Tuning a nanobody against a bacterial ferredoxin domain

The target was a 2Fe-2S ferredoxin-type domain from Marispirochaeta aestuarii: MARLTVQPENRSYPLSATVSLLNTLLRNSHPIQHKCGGKTQCGTCRIRILEGSRFLNPVGENELNRLGQENLAAGLRLACQTFAYGDVSIEIPKD

The binder began as this nanobody, numbered sequentially along its chain: EVQLVESGGGLVQPGGSLRLSCAASGGTISDSGIGWFRQAPGKEREFVAAIHIDFGVTAYADSVKGRFTISADNSKNTAYLQMNSLKPEDTAVYYCAKLRSLYRYDWGQGTLVTVSS

The site on the target spanned strands bearing Arg48 to Glu51, Arg77 and Glu91, helical stretches at Ser53 to Arg54 and Gln69 to Ala74, and nearby loops. The binder met it mainly through CDR2, with help from CDR1, CDR3 and the framework. All structures and binding effects here were computed, not measured.

Trial 1 changed binder Ala59 to Met in CDR2 and Ser101 to Gly in CDR3. Ala59 had rested against target Gln69 and Glu70, while Ser101 grazed Leu50 and Glu91. Versus the starting design, the pair was predicted to bind far worse. No reliable pose emerged, so crowding by methionine and loosening of the loop by glycine were only possibilities.

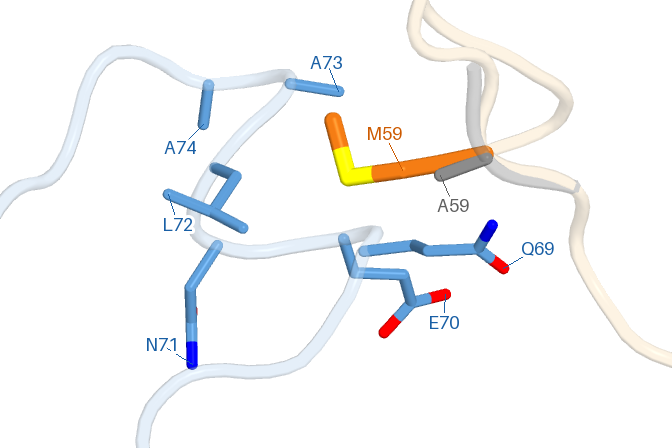
Ala59 to Met, overlaid on the earlier pose near target Gln69 and Glu70, with the old side chain gray, the new one orange and target residues blue. Here and below, any dashes link polar atoms that lie close in one sampled model; the text goes by what most predictions agree on, which may be fewer bonds.

Trial 2 changed binder Asp54 to Ser and Arg100 to Gly. Asp54 had hydrogen-bonded to target Ser53 and the backbone of Arg54, whereas Arg100 only brushed Leu50. The takeaway was a large drop in predicted binding. The variant could not be placed with confidence. Losing a carboxylate beside the positive Arg54 may have hurt, though the glycine could have too.

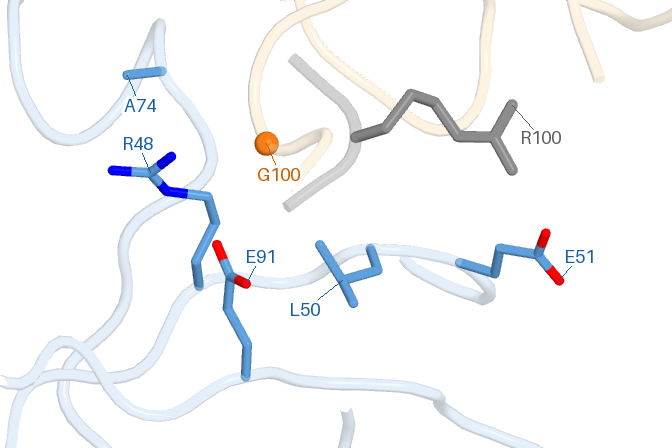
Arg100 to Gly, overlaid on the earlier pose near target Arg48, Leu50 and Glu91.

Trial 3 changed binder Tyr103, a CDR3 residue that skimmed target Lys94, to Arg. Given this change, the variant was expected to surpass the starting design, and it became the running best. Arg103 lightly touched target Asp95, while binder Asp31 lost its packing on Glu51. Charge attraction may have helped, but such faint contact explained little.

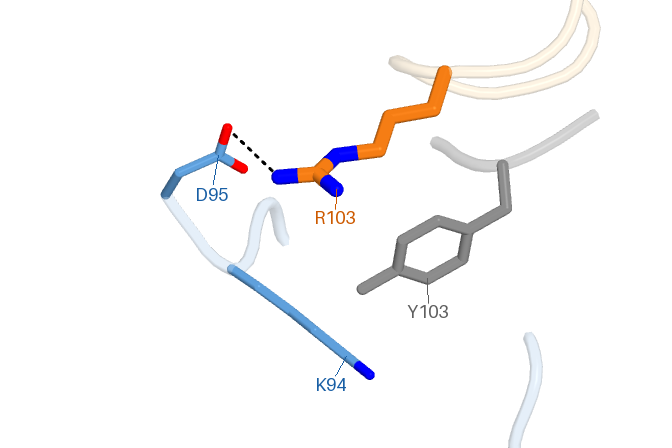
Tyr103 to Arg beside target Lys94 and Asp95.

Trial 4 changed binder His52 to Val, Asp54 to Glu, Thr58 to Leu and Arg100 to Ile. His52 had leaned on target Ala73, and Asp54 held Ser53 and Arg54. Thr58 grazed Gln69, and Arg100 grazed Arg48 and Leu50. Versus the running best, the set was predicted to bind far worse. With no dependable pose, the loss could not be traced to any one change.

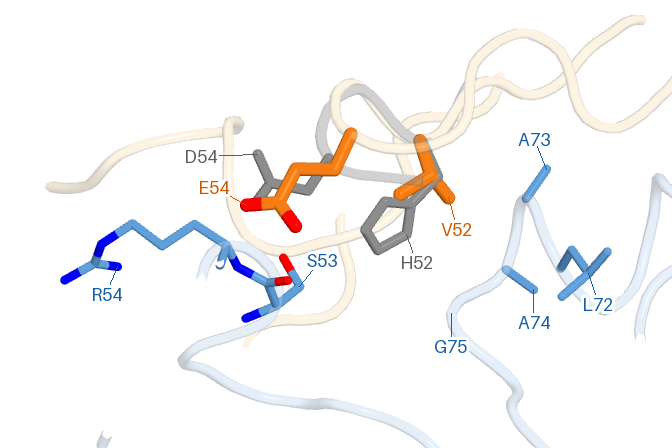
His52 to Val and Asp54 to Glu, overlaid on the earlier pose near target Ser53, Arg54 and Ala73.

Trial 5 changed binder His52 to Asn and, in CDR3, Leu99 to Tyr. His52 had touched target Ala73, and Leu99 lay against Arg48 and Ala74. Here predicted binding deteriorated. Asn52 still met Ala73, and Tyr99 hydrogen-bonded to Arg48 and Glu91 while packing on Leu50. Those contacts looked favorable and did not explain the decline, although losing the ring at 52 might have outweighed them.

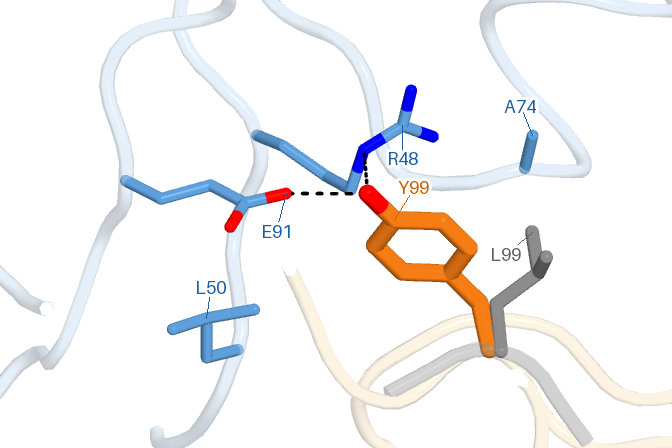
Leu99 to Tyr among target Arg48, Leu50, Ala74 and Glu91.

Trial 6 changed binder Phe55 to Ile. This CDR2 ring had nestled among target Ile49, Ser53, Leu56, Val59, Gly75 and Arg77. The variant was expected to fall far short of the running best, and it had no convincing pose. Isoleucine is also hydrophobic, but its shorter, branched shape probably could not fill the pocket.

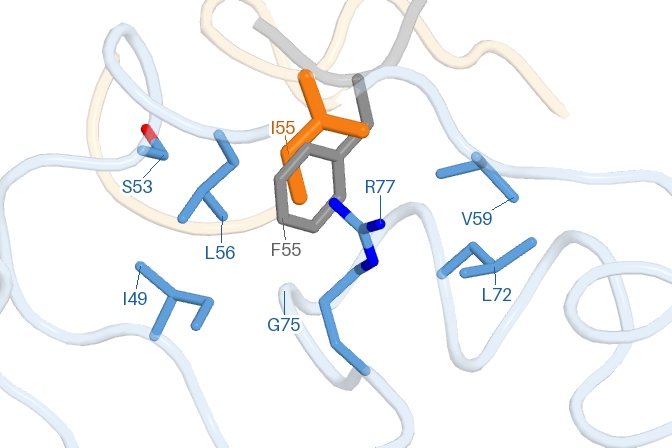
Phe55 to Ile with target Ile49, Leu56, Val59 and Arg77.

Trial 7 changed binder Asp54 to Glu and Arg100 to Asp. Asp54 had hydrogen-bonded to target Ser53 and Arg54, and Arg100 sat loosely by Arg48 and Leu50. Versus the running best, modelled binding was far worse, and the pose was uncertain. Glutamate may have overreached the hydrogen bonds that aspartate made. However, every trial that altered 54 also altered 100, so their effects could not be separated.

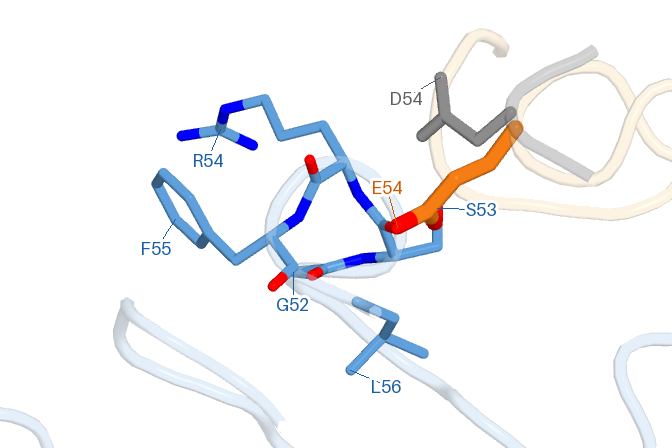
Asp54 to Glu, overlaid on the earlier pose beside target Ser53 and Arg54.

Trial 8 changed binder Asp31 to Met in CDR1. In the running best, Asp31 only skirted the target from Ile49 to Ser53. The takeaway was weaker predicted binding. Met31 found no lasting contact, suggesting that a small polar group suited this edge better than a long greasy one.

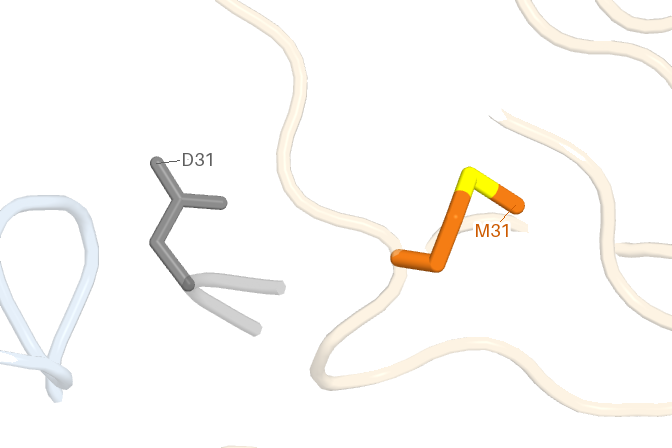
Asp31 to Met, with the old binder laid onto the new pose and no target residue close enough to draw.

Trial 9 changed binder Ser32 to Pro and Ile34 to Met, both CDR1 residues without steady target contact. Given the pair, the variant was expected to outdo the running best, and both were carried forward. Pro32 packed on target Arg48, while Met34 stayed out of contact. Binder Asp31 now pressed on Leu50 and Glu51 and hydrogen-bonded to the Gly52 backbone. Proline restricts the backbone and may have settled the loop, though Met34 could have contributed from within.

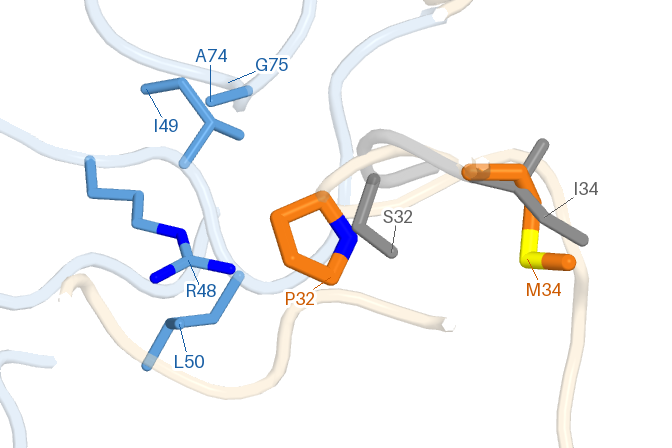
Ser32 to Pro and Ile34 to Met near target Arg48, Ile49 and Leu50.

Trial 10 changed binder Phe55 to Tyr, adding a hydroxyl to the ring that lay among target Ile49, Leu56, Val59 and Arg77. Versus the running best, it was predicted to bind far worse. Tyr55 reached Leu72 but left Ile49 and Leu56. Binder Ala59 also lost target Gln69, and binder Leu102 lost Pro93. The hydroxyl probably fitted poorly in the oily part of the pocket and displaced the ring.

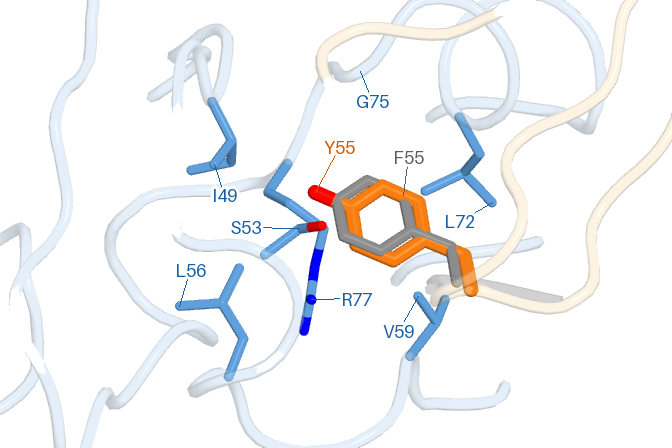
Phe55 to Tyr among target Ile49, Leu56, Val59, Leu72 and Arg77.

Trial 11 changed binder Phe55 to Trp and Leu99 to Tyr. Phe55 had filled its pocket, and Leu99 rested on target Arg48. This time predicted binding improved, giving a new running best. Trp55 kept the pocket contacts, added Leu72 and hydrogen-bonded to the Ser53 backbone. Tyr99 hydrogen-bonded to Arg48 and Glu91, although binder Leu102 lost Pro93. Both rings seemed to pair packing with a satisfied polar group, and either could have driven the gain.

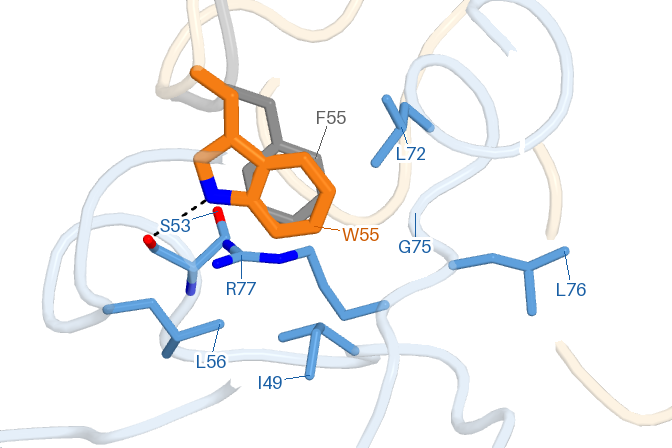
Phe55 to Trp among target Ile49, Ser53, Leu56, Leu72 and Arg77.

Trial 12 changed binder Gly33 to Ala, Ile51 to Ala, Leu102 to Val and Arg103 to Lys. The first two had grazed target Ala73. Leu102 packed on Pro8 and made a backbone hydrogen bond to Glu91, and Arg103 by now formed a salt bridge with Asp95. The variant was expected to fall well below the running best. No trustworthy pose was found, leaving the cause open.

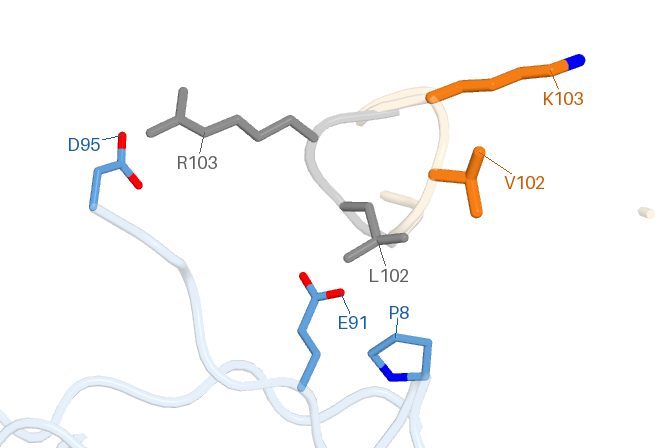
Leu102 to Val and Arg103 to Lys, overlaid on the earlier pose near target Pro8, Glu91 and Asp95.

Trial 13 changed binder Ser101 to Thr and Leu102 to Val. Ser101 had lain against target Leu50, and Leu102 engaged Pro8 and Glu91. Versus the running best, the pair was predicted to bind worse. Thr101 kept Leu50, and Val102 kept the backbone bond to Glu91 but no longer packed on Pro8. Valine may have been too short, though the threonine was not tested alone.

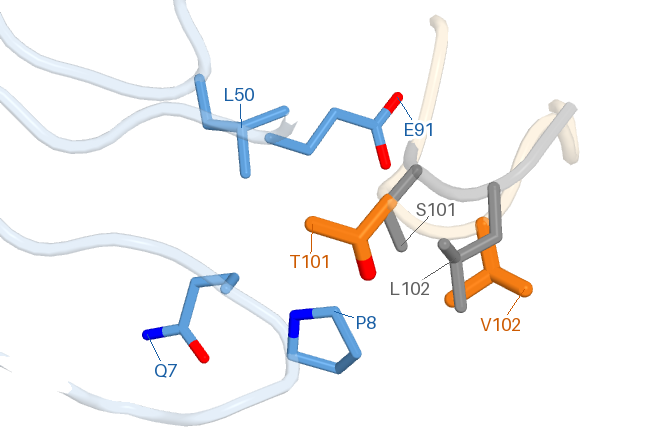
Ser101 to Thr and Leu102 to Val near target Pro8, Leu50 and Glu91.

Trial 14 changed binder Met34 to Val, His52 to Tyr, Trp55 back to Phe and Arg103 to Gly. Met34 had made no steady contact, His52 touched target Ala73, Trp55 occupied the pocket, and Arg103 paired with Asp95. The takeaway was stronger predicted binding, and the whole set was kept. Tyr52 spread across Ala73, Ala74 and Gly75, and Phe55 packed on Ile49, Val59, Gly75 and Arg77. Val34 and Gly103 made no lasting contact. Binder Asp31 gained a salt bridge with Arg54 despite nearing the like-charged Glu51, and Pro32 traded Arg48 for Ile49. Broader coverage at 52 and the shifted CDR1 plausibly outweighed the lost contacts.

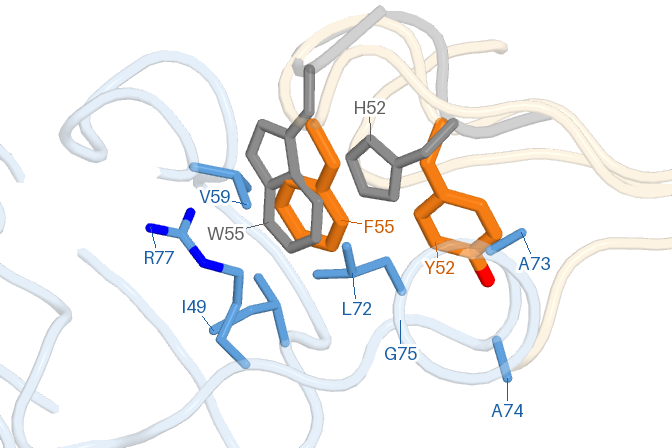
Trp55 to Phe and His52 to Tyr near target Ile49, Val59, Ala73, Ala74, Gly75 and Arg77.

Trial 15 changed binder Tyr99 back to Leu. The tyrosine had packed on target Arg48, Leu50 and Glu91 and hydrogen-bonded to Glu91. Given this reversal, the variant was expected to trail the running best by far, and it lacked a credible pose. This isolated the value of Tyr99 in this design, probably because leucine offered neither its reach nor its hydroxyl. It also cast suspicion on Asn52 in trial 5.

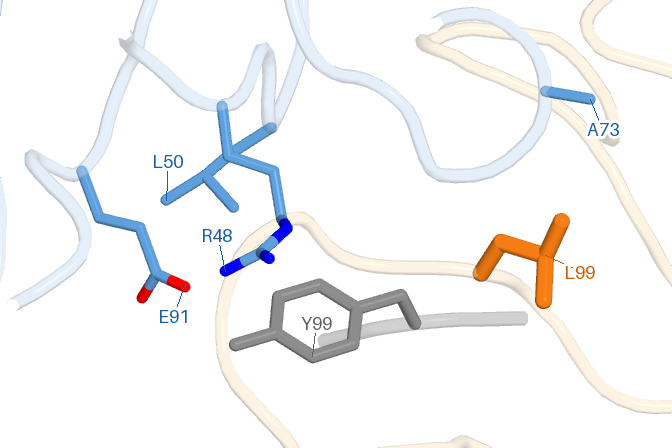
Tyr99 to Leu, overlaid on the earlier pose near target Arg48, Leu50 and Glu91.

Trial 16 changed binder Asp31 to Val, Pro32 to Val, Tyr52 to Glu and Phe55 to Tyr. Asp31 had bonded to target Gly52, Ser53 and Arg54, and Pro32 packed on Ile49 and Leu50. Tyr52 covered Ala73 to Gly75, and Phe55 sat in the pocket. Versus the running best, computed binding was far worse, with no settled pose. Tyr55 had already fared badly alone, but the other changes may have added to the loss.

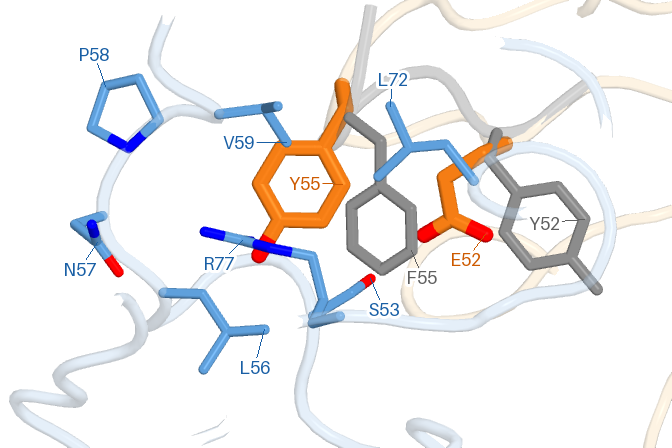
Phe55 to Tyr and Tyr52 to Glu, overlaid on the earlier pose near target Leu56, Val59, Leu72 and Arg77.

The best design overall came from trial 14. It differed from the start by Pro32, Val34, Tyr52, Tyr99 and Gly103, and was predicted to bind far better, with a confidently modelled interface.

Its sequence was: EVQLVESGGGLVQPGGSLRLSCAASGGTISDPGVGWFRQAPGKEREFVAAIYIDFGVTAYADSVKGRFTISADNSKNTAYLQMNSLKPEDTAVYYCAKYRSLGRYDWGQGTLVTVSS

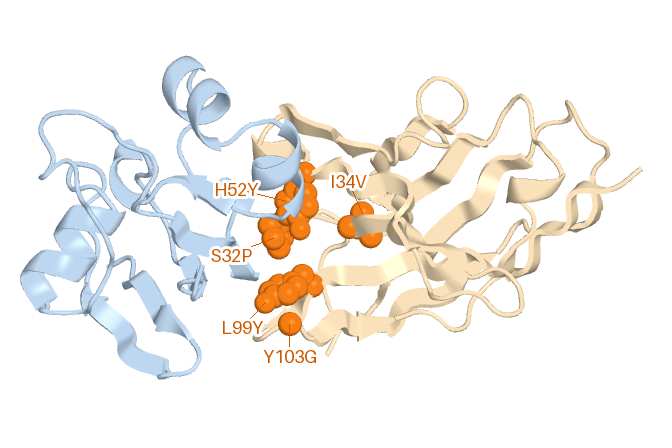
The final complex, with the target pale blue, the binder pale orange and side chains that differ from the start as orange spheres.

For this target, the predictions favored aromatic side chains at binder positions 55, 99 and 52. The pocket by target Ile49, Val59 and Arg77 took Phe or Trp at 55, while Ile and Tyr were the choices to avoid. The surface formed by Arg48, Leu50 and Glu91 favored Tyr over Leu at 99, offering both packing and a hydrogen bond. The small residues from Ala73 to Gly75 appeared to suit a broad Tyr at 52, though that change was never isolated.

Around these rings, the predictions favored Asp31 and Asp54 facing target Ser53 and Arg54, Pro32 against Ile49 and Leu50, and Leu102 reaching Pro8 while its backbone held Glu91. Met at 31 was disfavored, and on less direct evidence, so were replacing Asp54 or Arg100 and shortening Leu102. A salt bridge from 103 to target Asp95 appeared dispensable.